Designing a minibinder against HPr

The target is the phosphocarrier protein HPr of the phosphotransferase system, from Desulfovibrionaceae.

Target sequence: MNSQATRHEDSGEPPAVLRHVCVLDEMGLHARPAARLAQEAQKFSADIRLVSGKQEVDAKSILDILTLAVGNGAKVAIKAVGEDAEEAIEHLERLFRNKFQED

Starting binder sequence: SVFDEIVRLAREVAREINKELEDDEELKELFKPFDKIIFKFIIAEDEDDEDSEKEMEELKREFLELYREFRKFMKQ

Predicted structure:
Amino acid sequence: MNSQATRHEDSGEPPAVLRHVCVLDEMGLHARPAARLAQEAQKFSADIRLVSGKQEVDAKSILDILTLAVGNGAKVAIKAVGEDAEEAIEHLERLFRNKFQED
Amino acid sequence: SVFDEIVRLAREVAREINKELEDDEELKELFKPFDKIIFKFIIAEDEDDEDSEKEMEELKREFLELYREFRKFMKQ
Repeated sequence: MNSQATRHEDSGEPPAVLRHVCVLDEMGLHARPAARLAQEAQKFSADIRLVSGKQEVDAKSILDILTLAVGNGAKVAIKAVGEDAEEAIEHLERLFRNKFQED
Repeated sequence: SVFDEIVRLAREVAREINKELEDDEELKELFKPFDKIIFKFIIAEDEDDEDSEKEMEELKREFLELYREFRKFMKQ
């Protein structure tokens, strides 16, 4: 159906959807927020990265997320590439805004 | 708590993997099960039912076994 949109001659790097968020959790991006973030990111097929300064980690890997030493108030970028990238970014941005609470 | 201790060890493992195994994706794959074990451990701790308590004990045991293997590997 959409194969024409993915033709070979357009094989340059696809543009990333990028969104900046703030870590609002008082303890920073610690174990429970990290696990929740990885869990929710895994629901999307897009390649999702968290960027903090010069670090870029896989948002679907809790071990990778745990290497980010980001505390309360830190600015982090969510970078997503894929068919559902915009959807993923909207969902994850909401998660950061709600301090990773379940609802 | 036991939960807090396991998470602390996992963070130490993650830092050591990134620092010492940075350029070796094959070796990073060897310790990828840490990712799965820790993820399940945190999820099970949130669920608080009979099945989760039993699963937490099994995951704790699996984590510590893998942690010992990691420590032995890092001593080489």

All structures and outcomes here come from computed models of the complex, and none was measured.

What does Phe31Leu+Phe39Met do in the binder's second helix? The pair is predicted to be neutral, so the starting design remains the running best. Leu31 rests against the target's Leu63, which Phe31 only grazed, and flexible Met39 reaches target Ala38 and Ile62 as well as Gln39. These added contacts bring no clear gain.

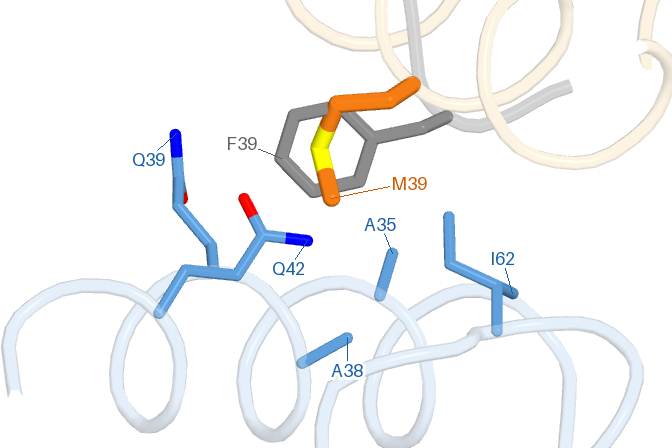
Phe39Met near target Ala38, Gln39 and Ile62, with the old side chain gray, the new one orange and target residues blue. The close-ups each come from a single predicted structure, whose polar contacts are dashed; the text goes by what most predictions agree on, which may be fewer bonds.

How does Phe3Asp fare in the first helix? It is predicted to be deleterious and is dropped. Phe3 lay against the target's Arg32, whereas the variant cannot be placed reliably. Aspartate could in principle pair with arginine, but a broad ring may suit this spot better than a short, charged group.

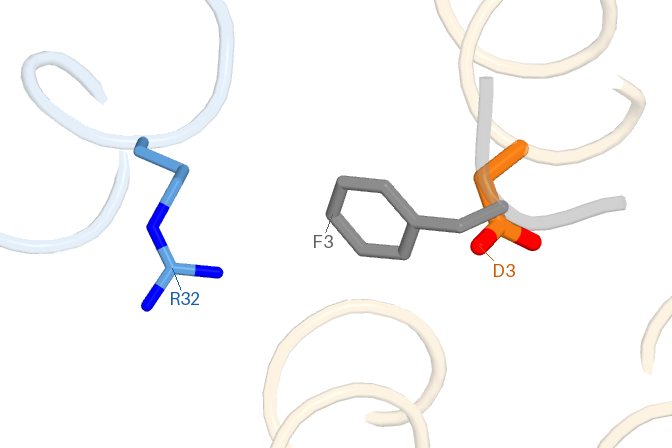
Phe3Asp beside target Arg32.

What follows from Ala10Trp, in the same helix? The modelled interface deteriorates, and alanine stays. Ala10 only brushed the target's Leu63. With tryptophan the binder's position becomes uncertain, perhaps because the large ring has too little room.

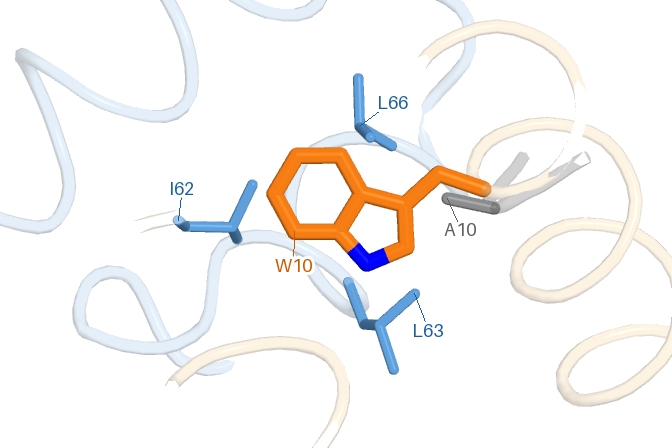
Ala10Trp near target Ile62, Leu63 and Leu66.

What about Asn18Gly, further along? This change is predicted to diminish binding and is set aside. Asn18 touched and hydrogen-bonded to the target's Thr67. Glycine has no side chain to do either and tends to loosen helices, which may explain why no dependable complex emerges.

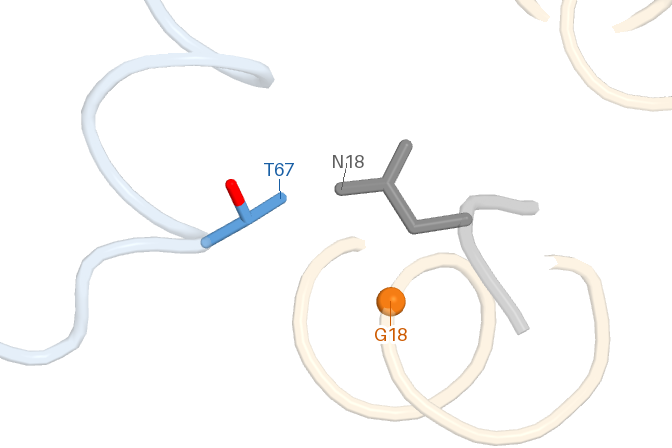
Asn18Gly beside target Thr67.

What is the effect of Phe34Tyr in the second helix? The modelled interaction gets weaker, so the starting design stands. Phe34 leaned on the target's Leu63, and the added hydroxyl may fit poorly near that nonpolar side chain. The variant's placement is too uncertain to confirm this.

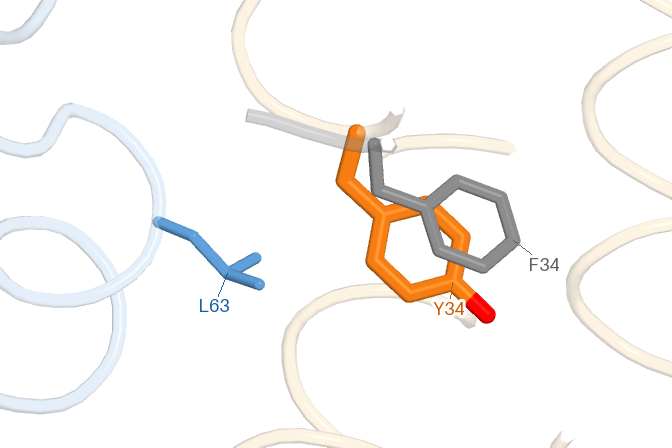
Phe34Tyr beside target Leu63.

How does the binder respond to Ile38Phe+Glu45Tyr? The pair is predicted to be damaging and is discarded. Ile38 sat against the target's Ile62, and Glu45 formed a salt bridge with target Arg32. Crowding and loss of charge are both plausible causes, but the model settles on no clear arrangement, and neither change is tested alone.

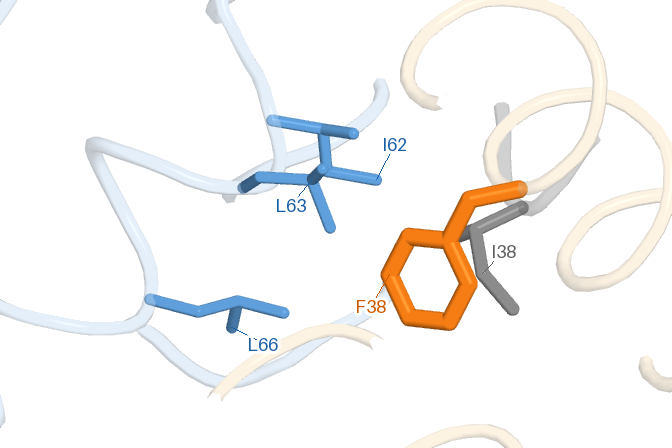
Ile38Phe near target Ile62, Leu63 and Leu66.

What happens with Asp46Met, also in the second helix? The modelled interface improves greatly, and this becomes the running best. Asp46 made a salt bridge with the target's Arg32, whereas Met46 lies against that residue. Arginine has a hydrocarbon stem, and covering it may be worth more than an exposed charge pair. Elsewhere, binder Arg15 meets target Thr67, and binder Asp35 gains a hydrogen bond to the backbone of target Leu63.

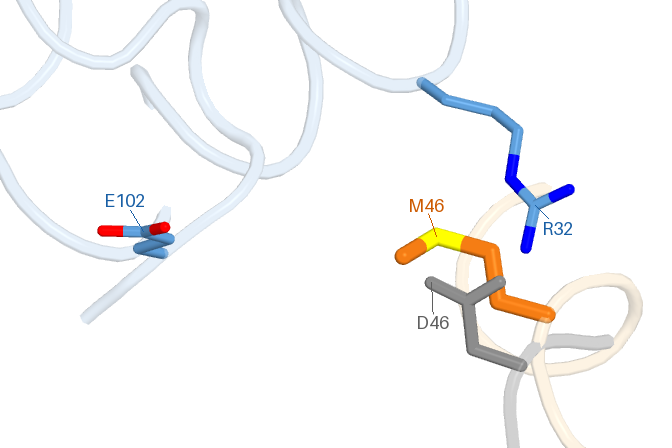
Asp46Met with target Arg32 and Glu102.

Where does Asp35His+Glu45Trp lead? It is predicted to be highly deleterious and is not kept. Binder Glu45 was by now only skimming the target's Arg32, but Asp35 hydrogen-bonded to target Ser61 and the backbone of Ile62 and Leu63. Disturbing that network is a likely cause, although the variant has no trustworthy placement and the bulky tryptophan could also contribute.

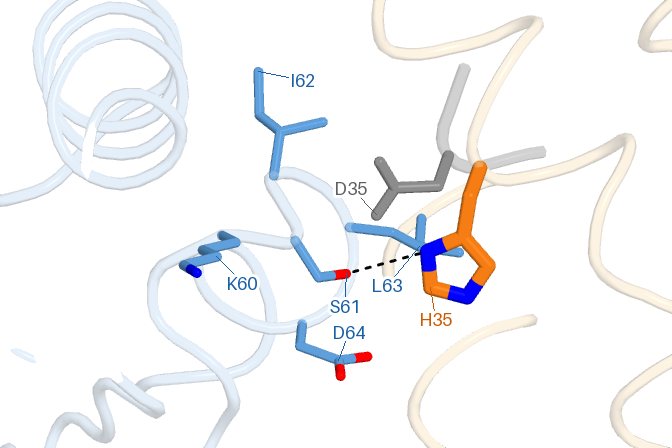
Asp35His near target Ser61, Ile62 and Leu63.

What comes of Ala14Ile+Arg15Lys+Asp35Leu, spanning both helices? The modelled interaction gets much weaker, and the running best is unchanged. Ala14 touched the target's Leu63 and Arg15 its Thr67, but the new contacts cannot be read with confidence. Leucine cannot make the side-chain hydrogen bonds of Asp35, and isoleucine may crowd position 14; their effects cannot be separated.

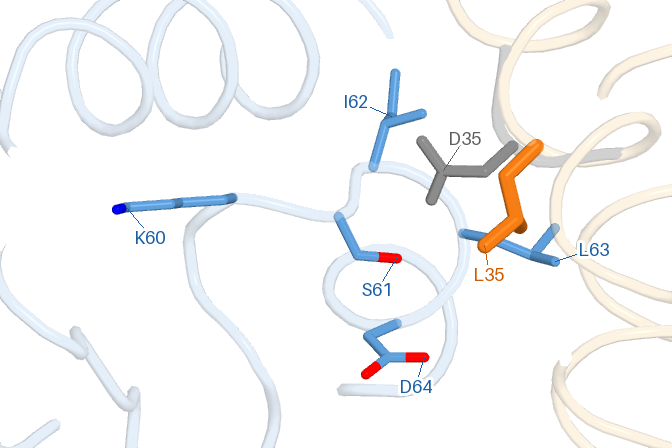
Asp35Leu, laid onto the earlier design's pose, near target Ser61, Ile62 and Leu63.

How does Phe31Tyr+Ile43Leu turn out? The pair is predicted to be beneficial, and both changes are carried forward. Phe31 had no stable partner, whereas Tyr31 lies against the target's Leu63 and hydrogen-bonds to both the side chain and backbone of Asp64. Leu43, like the isoleucine before it, only brushes target Ala35 and Gln39, so the new hydroxyl is the likelier, though unproven, source of the gain. Binder Phe39 also spreads onto target Ala38 and Gln42, while binder Arg11 and Phe34 ease away from target Leu66 and Leu63, respectively.

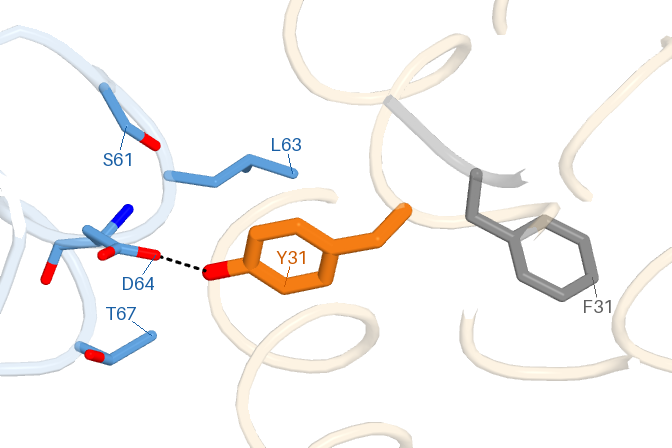
Phe31Tyr near target Leu63 and Asp64.

What does Asn18Lys+Phe39Leu bring? It is predicted to boost binding and gives a new running best. Asn18 had drifted to the fringe of the target's Thr67; the longer, positive Lys18 reaches that residue and forms a salt bridge with Asp64. Leu39 keeps target Ala35 and Ile62 but gives up Ala38, Gln39 and Gln42, while binder Ile38 settles against Ile62. The charge pair may outweigh the lost surface, or leucine may simply fit better.

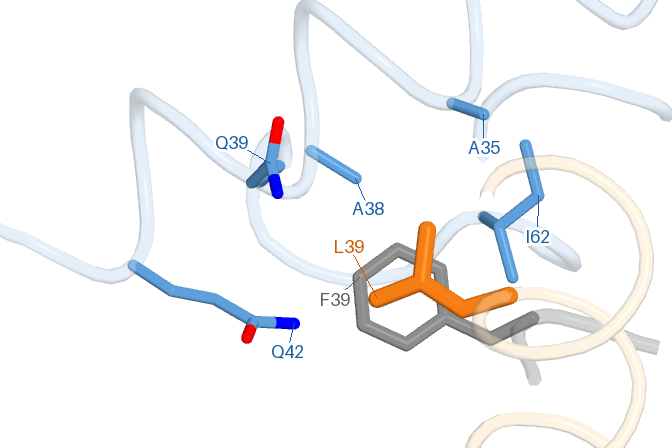
Phe39Leu near target Ala35, Ala38, Gln39, Gln42 and Ile62.

What difference does Ile42Thr make? It is predicted to be tolerated, with no clear gain, so isoleucine stays. Threonine is similarly branched and touches the same target residues: Ala31, Arg32, Ala35 and Ile62. Shape may therefore matter more here than a fully nonpolar side chain. Binder Arg11 trades a hydrogen bond to the backbone of target Leu66 for simple contact with that residue.

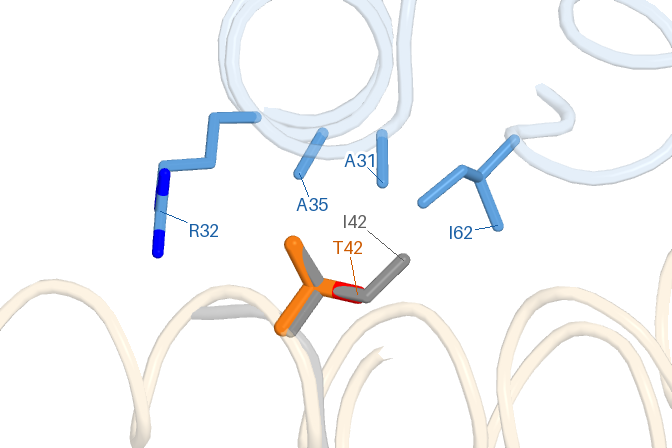
Ile42Thr among target Ala31, Arg32, Ala35 and Ile62.

And Lys18His+Phe34Ser? The modelled interface deteriorates sharply, and the pair is rejected. His18, shorter and mostly uncharged, loses the salt bridge to the target's Asp64 and scarcely reaches Thr67. Ser34, like Phe34, has only marginal contact with target Leu63. The lost charge pair is the visible explanation, though removing a large ring could also unsettle the binder itself.

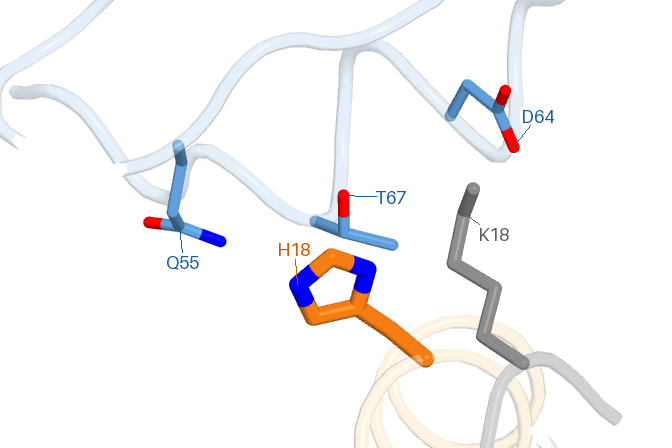
Lys18His near target Asp64 and Thr67.

How does the design take Arg15Ile+Phe34Met+Ile42Thr? The combination is predicted to be advantageous, and all three changes join the running best. Ile15 sits against the target's Thr67, which Arg15 was only grazing, plausibly meeting its methyl group. Met34 remains at the edge of target Leu63, and Thr42 keeps the contacts of Ile42. Binder Arg11 gains contact with target Leu66, while binder Leu39 leaves target Ile62. Since Ile42Thr alone was neutral, the benefit probably involves the other changes.

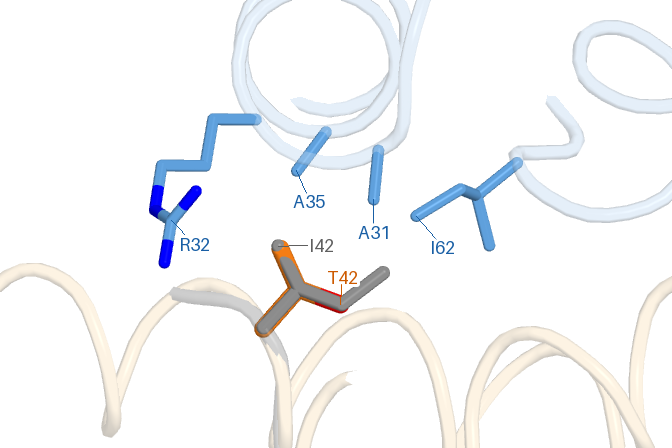
Ile42Thr with target Ala31, Arg32, Ala35 and Ile62.

What results from Ile38Ala+Leu39Phe? The modelled interaction gets weaker, so neither change is kept. Ile38 covered the target's Ile62 and Leu63, which little Ala38 hardly reaches. Phe39 adds target Ala38, Gln39 and Gln42 to the existing Ala35 contact, but binder Lys18 sits less closely against target Asp64 and binder Leu43 leaves Ala35. The wider reach apparently cannot make up for thinner hydrophobic packing.

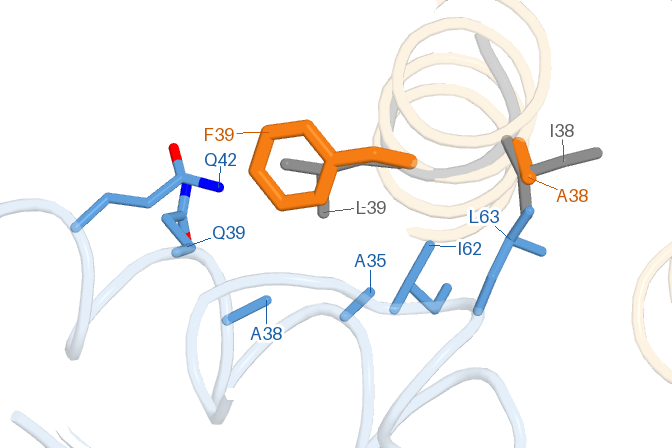
Leu39Phe and Ile38Ala near target Ala35, Gln39, Ile62 and Leu63.

What does Ile15Val+Asp35Asn+Leu43Ala do? It is predicted to be severely damaging, and the running best holds. Val15 still touches the target's Thr67, and Asn35 keeps the hydrogen bonds to target Ser61 and the neighboring backbone. Ala43 loses target Ala35 and nearly loses Gln39, while binder Leu39 picks up Gln39 and Ile62. These shifts do not fully explain so large a drop; the missing negative charge at position 35 may matter.

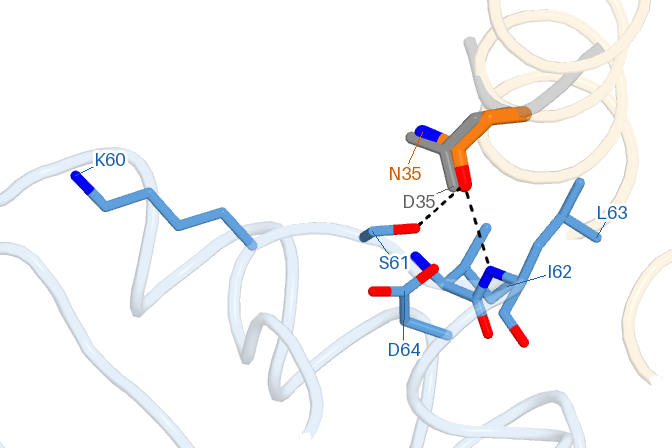
Asp35Asn near target Ser61, Ile62 and Leu63.

The overall best carries Arg15Ile+Asn18Lys+Phe31Tyr+Phe34Met+Phe39Leu+Ile42Thr+Ile43Leu+Asp46Met. Its modelled interface is confidently placed and far better than that of the starting design.

Final binder sequence: SVFDEIVRLAREVAIEIKKELEDDEELKELYKPMDKIILKFTLAEMEDDEDSEKEMEELKREFLELYREFRKFMKQ

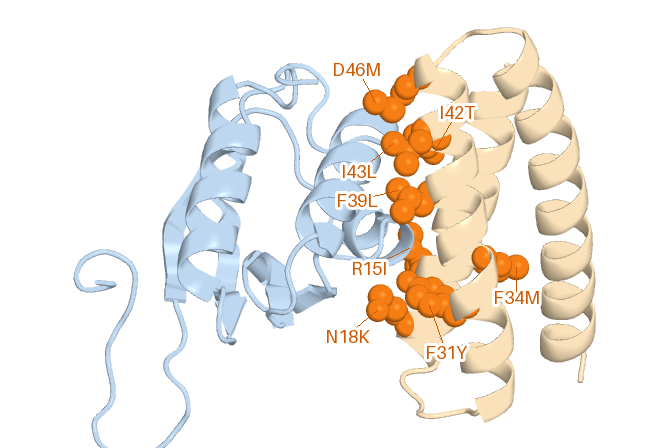
The final complex, with the target pale blue, the binder pale orange and side chains that differ from the start as orange spheres.

So what does this target want from a binder? The predictions favor nonpolar cover for the target's Ile62 and Leu63, supplied by binder Ile38 and small Ala14, with specific polar partners alongside. These are Asp35 for target Ser61 and the adjacent backbone, and Tyr31 and Lys18 for target Asp64. Binder Arg11 and Ile15 meet target Leu66 and Thr67, respectively.

On the target helix bearing Arg32, the models favor flanking that arginine with binder Phe3 and Met46, while Glu45 supplies a salt bridge. Methionine at 46 gives the clearest gain from a single change. Leucines at binder positions 39 and 43 cover target Ala35, and position 42 accepts either isoleucine or threonine.

The predictions argue against aspartate at binder position 3, tryptophan at 10, glycine at 18 and tyrosine at 34. They also disfavor replacing Asp35, Ile38 or Lys18 and trimming Leu43, though that evidence comes only from rounds with several changes.